Nanobody design against bacterial FabG

The target is FabG, the 3-oxoacyl-[acyl-carrier-protein] reductase of bacterial fatty acid synthesis, possibly represented here by only part of the protein. The binder is a nanobody, numbered sequentially along its chain rather than by an antibody scheme.

Target sequence: MEKQLDGYVAIVTGSTKGIGKAIAKDFAMKGADVVVIGTNKERAEKVVKELEQLGSKSFYKILDVSDFDAVHQAMDKVLQKMGKIDILVNNAGITKDNLLMKMSE

Starting nanobody: EVQLQASGGGLVQPGGSLRLSCAASGIDTLILLMSWYRQAPGKQREVVATINVLGSTKYQDSVEGRFTISRDMAKNTVYLQMNSLKPEDTAVYFCNAKTGFGSGGDYWGQGTQVTVSS

Folding the sequences together gives this model.
């Protein structure tokens, strides 16, 4: 069965709980490989395991999204490890524009 | 072919405002970092403001509180709102876009002249 997001790499910030976690799980169910971003290691590890059970090649980064330099380094690591970034959902943003999507297609 | 098109410069009196814009075309990957730089005659090019892919911003001390960087992700366009302009803000302003770190893409726009004079 071919999934809608098969072969996509997605980053979801604020994805260790709440709406962000729900988005990450939906993407994984649709075939995406999902990078989990949060500030709590235990919650992030748990979410990655859930995404892997859904078939996602997932990992996490502990990251304060307000830390300019840390964001820079994390994105570089994602590119090195995954080769690309297709979807970015900024659920944890420091502004009131909390849900941004950028598609590479 | 990647192009960064900067516009919005001009002549303005002290205390005035200008809004610069820079549209990036030919880039079909995620832009990780967009910045405004400036270069005054006889001086080195310096970073003025930077915005990353998650919307976090960083400003040169001399412009913080007066300048605001923002971006439109859908249009790959970055803006610099310049308020309370001073003669020392006079420079050619350049936009920059980075799609990677190190060996990744690093693209520069044409400059746009900003002149603050009475």
């Amino acid at each position: 069965m071919e999934k809608q997001l098969d072969g996509y790499v997605a980053i979801v910030t604020g994805s260790t709980k709440g709406i962000g976690k729900a988005i990450a799980k939906d993407f994984a169910m649709k075939g995406a490989d999902v990078v989990v971003i949060g500030t709590n290691k235990e919650r992030a590890e748990k979410v990655v395991k859930e995404l892997e059970q859904l078939g996602s090649k997932s990992f996490y980064k502990i990251l304060d999204v307000s830390d300019f330099d840390a964001v820079h380094q994390a994105m570089d690591k994602v590119l090195q490890k995954m080769g690309k970034i297709d979807i970015l959902v900024n659920n944890a943003g420091i502004t009131k524009d909390n849900l941004l999507m950028k598609m590479s297609e | 072919e990647v192009q960064l098109q900067a516009s919005g410069g001009g002549l303005v009196q002290p205390g005035g405002s200008l809004r610069l814009s820079c549209a990036a075309s030919g880039i079909d990957t995620l832009i990780l970092l967009m910045s405004w730089y400036r270069q005054a005659p006889g001086k080195q090019r310096e970073v003025v403001a930077t915005i990353n892919v998650l919307g976090s911003t960083k400003y040169q001390d001399s412009v913080e509180g007066r300048f605001t960087i923002s971006r439109d992700m859908a249009k790959n366009t970055v803006y610099l709102q310049m308020n309370s302009l001073k003669p020392e803000d006079t420079a050619v302003y350049f936009c920059n876009a980075k799609t990677g770190f190190g060996s990744g893409g690093d693209y520069w726009g044409q400059g746009t002249q900003v002149t603050v004079s009475s």

The site on the target comprises helix residues F68, D69, V71, H72, M75, D76, L79 and Q80, strand residues T13, L88 and N90, and loop residues V65, S66 and I85. Every structure and outcome here is a computer prediction, and none is a laboratory measurement. Each design makes a swap in the incumbent, the best binder so far, and is compared with it. The first incumbent is the starting nanobody, which has no reliable placement on the target.

1. S56F replaces a small polar CDR2 residue, which has no assignable contacts, with an aromatic one. Predicted affinity is about the same, and the incumbent stays. The binder still lacks a dependable pose, so a larger greasy surface here does not seem enough to anchor it.

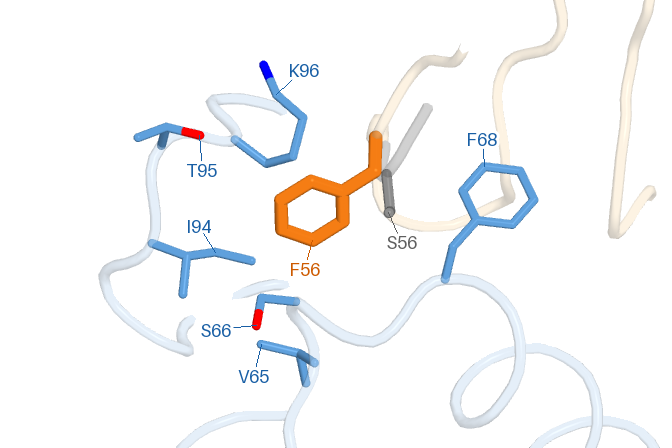
S56F near target V65, S66 and F68, with the old side chain gray, the new one orange and target residues blue. The close-ups each come from a single predicted structure, whose polar contacts are dashed; some don't hold up in repeat predictions, and the text doesn't count them.

2. K58I trades a CDR2 lysine, also without known partners, for a branched hydrocarbon. The predicted effect is negative, and the swap is dropped. The pose remains uncertain, so no specific contact accounts for the loss.

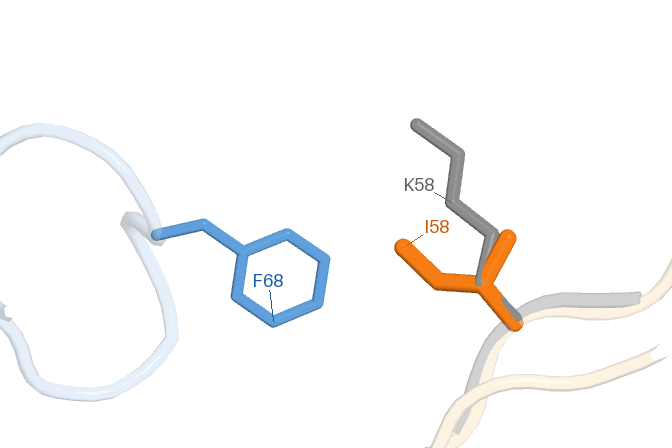
K58I beside target F68, with the old binder laid onto the new pose.

3. I51P puts proline at the start of CDR2, where the isoleucine has no established target contact. Predicted affinity falls, and the isoleucine is retained. The variant does not dock convincingly either. This position usually faces a nanobody's core, so proline may disturb the strand that supports the loop.

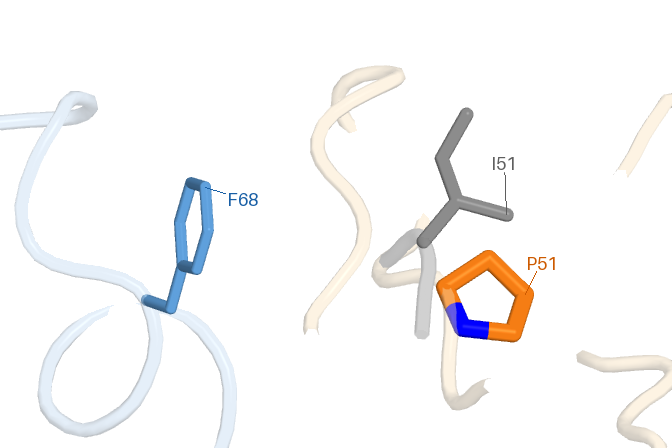
I51P with target F68.

4. L54M exchanges a CDR2 leucine with no defined contacts for a more flexible hydrophobic residue. The predicted effect is neutral, leaving the incumbent in place. M54 does settle against target T13, V71 and L88, a largely nonpolar patch that suits methionine, but these contacts bring no evident advantage.

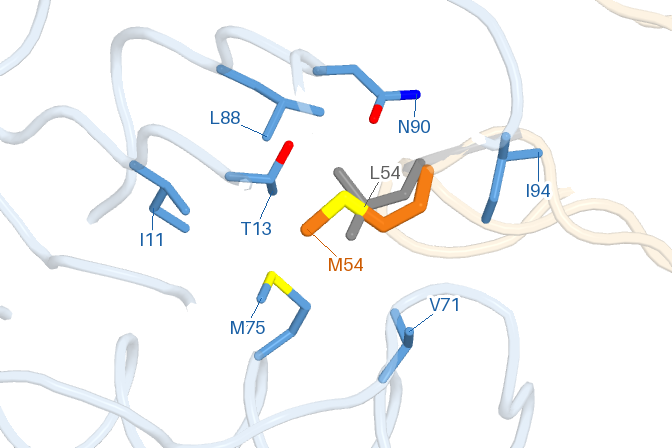
L54M among target T13, V71, M75, L88 and N90.

5. K58M removes the charge of the CDR2 lysine, still without identifiable partners, while keeping a long unbranched chain. Predicted affinity falls, so the swap is discarded. No trustworthy pose emerges. Since both isoleucine and methionine fare worse, the positive charge may be what matters.

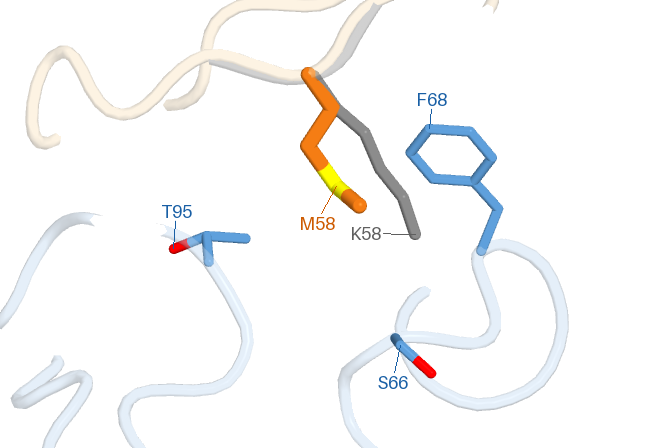
K58M near target S66, F68 and T95, with the old binder laid onto the new pose.

6. S56Q gives the CDR2 serine, with no known contacts, a longer side chain ending in an amide. Predicted affinity rises sharply, and this design becomes the incumbent. The binder now has a defined pose, in which Q56 hydrogen bonds to the backbone of target V65 and lies against target F68. Glutamine probably works by combining reach with a polar tip, whereas serine is short and phenylalanine cannot make that bond.

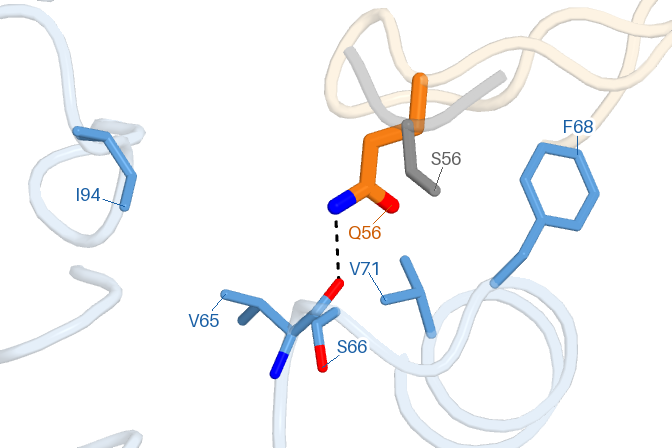
S56Q with target V65, S66, F68 and V71.

7. F101G strips the side chain from a CDR3 residue that rests on target L79 and Q80 and bonds through its backbone to target D76. The predicted effect is positive, and the swap is carried forward alongside S56Q. G101 gives up the packing but keeps the hydrogen bond. The ring is apparently dispensable, and glycine may let the loop fit the helix with less strain.

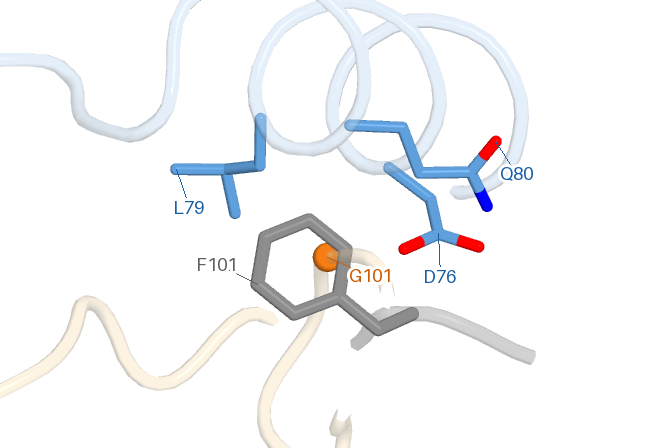
F101G beside target D76, L79 and Q80.

8. G101K adds a long, charged side chain to the CDR3 glycine whose backbone bonds to target D76. The predicted effect is negative, so glycine stays. K101 loses that bond and only grazes target L79, while binder L32 loses its packing on target M75 and L79. The side chain seems to shift the loop and unsettle neighboring CDR1.

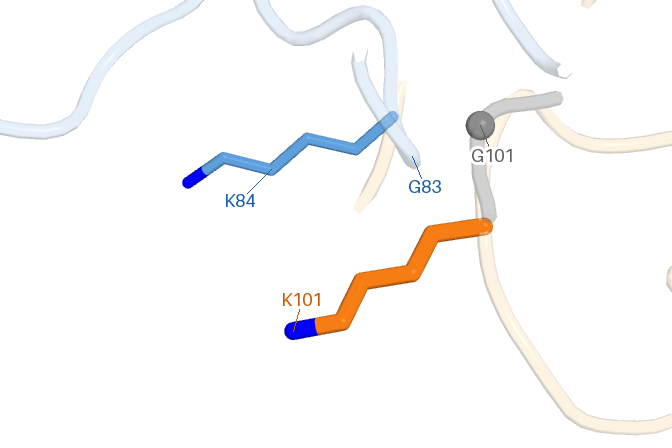
G101K near target G83 and K84, with the old binder laid onto the new pose.

9. G100E places an acid at the preceding CDR3 glycine, which lightly brushes target D76 and L79. Predicted affinity falls, and the incumbent is unchanged. E100 makes only slight contact with D76, and binder L30 loses touch with target M103. Space may be tight here, and a negative charge beside an aspartate could add repulsion.

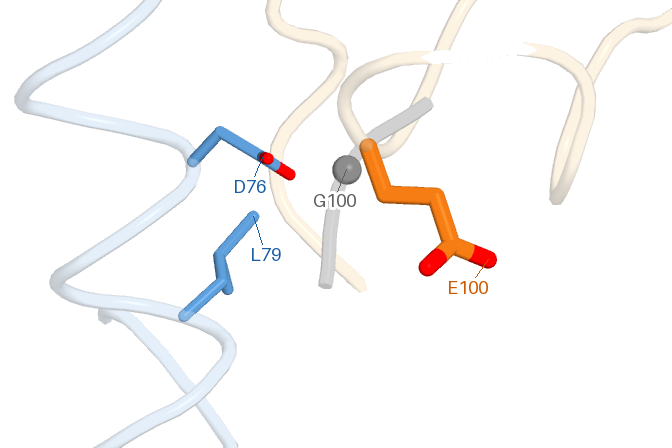
G100E with target D76 and L79.

10. L54P alters the CDR2 leucine that, in the incumbent, nestles among target V65, V71, L88 and N90. Predicted affinity falls steeply, and the swap is set aside. The binder no longer docks reliably. Proline probably cannot fill the hollow that leucine and methionine reach into, and it may also distort the loop.

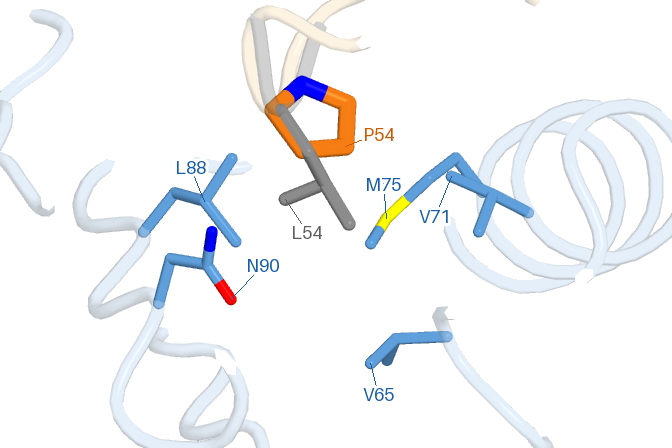
L54P near target V65, V71, L88 and N90, with the variant laid onto the earlier design's pose.

11. G101Y brings an aromatic ring back to the CDR3 position whose backbone bonds to target D76. The predicted effect is negative, and the incumbent holds. Y101 keeps no lasting target contact, not even that bond. With phenylalanine, lysine and tyrosine all behind glycine, this position appears to favor backbone freedom over a large side chain.

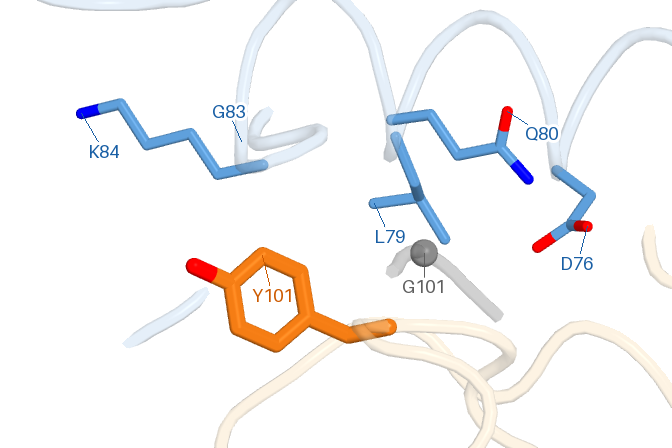
G101Y with target D76, L79, Q80, G83 and K84.

12. L32F enlarges a CDR1 leucine that lies along target H72, M75, D76 and L79. Predicted affinity falls, so leucine is kept. F32 retains those partners and also reaches target I85, but binder L30 parts from target M103 and binder M73 from target M101. The rigid ring may fit the helix face less well, though the contacts do not settle the cause.

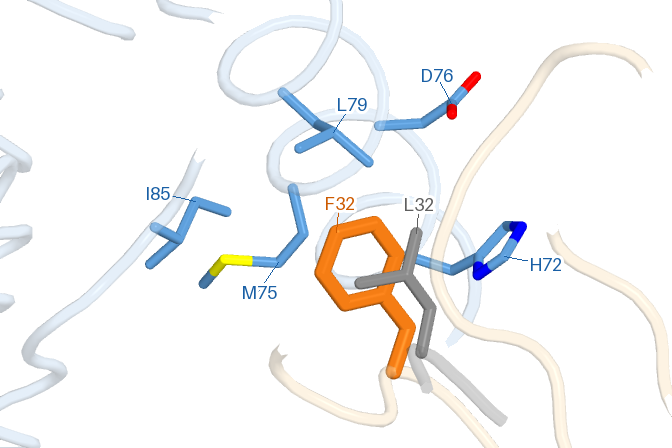
L32F against target H72, M75, D76, L79 and I85.

13. G100Y puts a large ring on the CDR3 glycine that skims target D76 and L79. The predicted effect is strongly negative, and the swap goes no further. Y100 packs against L79, but binder L32 comes away from target M75 and D76. As with glutamate, a side chain here seems to crowd the interface, and the bulkier one costs more.

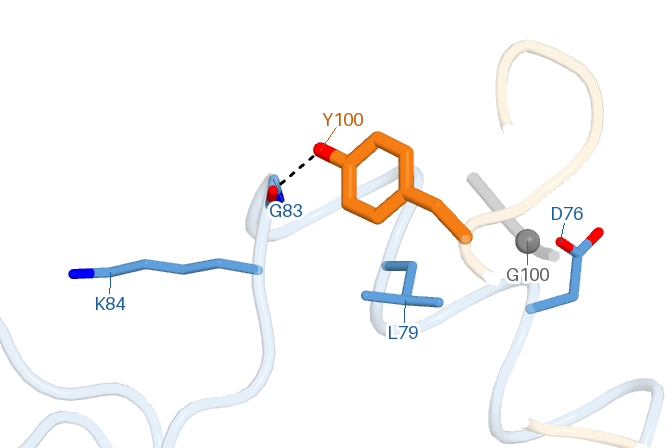
G100Y near target D76, L79, G83 and K84.

14. G55L adds a hydrophobic side chain to a CDR2 glycine that has no persistent target contact. Predicted affinity rises, making this the new incumbent. L55 finds no steady partner either, and the contacts of binder L30 with target M103 and binder M73 with target M101 disappear, suggesting that they are not essential. The contacts do not explain the gain, although leucine might restrict the loop to a useful shape.

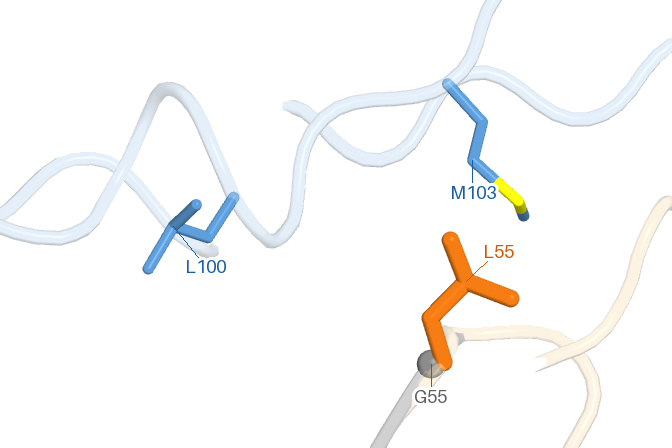
G55L with target L100 and M103.

15. V53I slightly lengthens a CDR2 valine that sits against target M75 and L88. Predicted affinity is essentially unchanged, and valine stays. I53 has the same partners, while binder L30 gains contact with target L79 and M103. There appears to be room for an extra carbon, but little benefit from it.

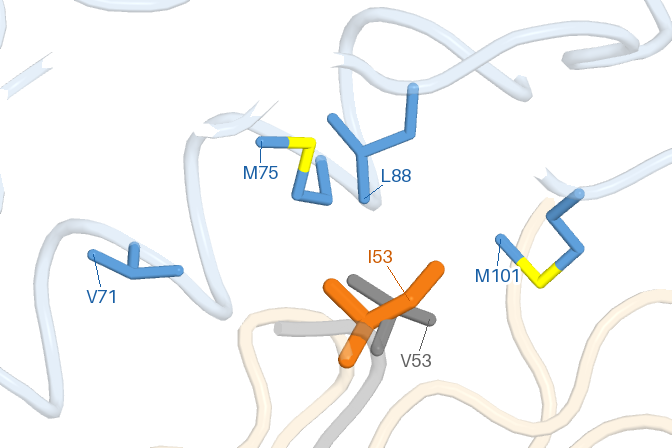
V53I with target V71, M75, L88 and M101.

16. V53F puts an aromatic ring at the same CDR2 position, where valine meets target M75 and L88. The predicted effect is large and negative, so the incumbent stands. F53 touches target V71 as well as M75 and L88. A space that accepts valine or isoleucine is probably too tight for phenylalanine, despite the added contact.

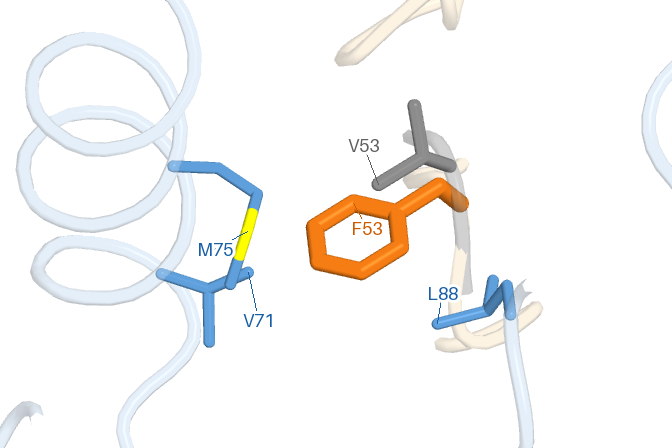
V53F against target V71, M75 and L88.

The best design overall is G55L/S56Q/F101G. Its predicted affinity is far above that of the starting nanobody, and its modelled interface is of moderate confidence.

Final nanobody: EVQLQASGGGLVQPGGSLRLSCAASGIDTLILLMSWYRQAPGKQREVVATINVLLQTKYQDSVEGRFTISRDMAKNTVYLQMNSLKPEDTAVYFCNAKTGGGSGGDYWGQGTQVTVSS

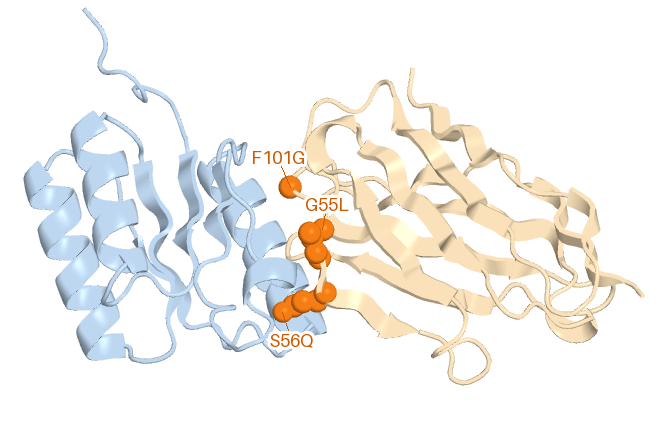
The final complex, with the target pale blue, the binder pale orange and the side chains that differ from the start shown as orange spheres.

The predictions favor a binder that covers this largely hydrophobic site with modest aliphatic side chains and adds well-placed polar bonds. CDR2 carries much of the interface. Binder L54 fills the hollow at target V65, V71, L88 and N90, and position 53 suits valine or isoleucine against target M75 and L88. Binder Q56 supplies an amide for the backbone of target V65. Binder K58 forms a salt bridge with target D69, which fits the earlier preference for lysine. Both Q56 and K58 also pack around target F68, together with binder L33, T50 and N52. Leucine is preferred to glycine at binder position 55, for no clear reason.

Along the target helix, the predictions favor binder L32 against H72, M75, D76 and L79, with binder L30 nearby on target I85. CDR3 does best with glycines at 100 and 101, the latter offering its backbone to target D76. They disfavor proline at binder positions 51 and 54, phenylalanine at 32 and 53, hydrophobic replacements for K58, and large or charged side chains at 100 and 101.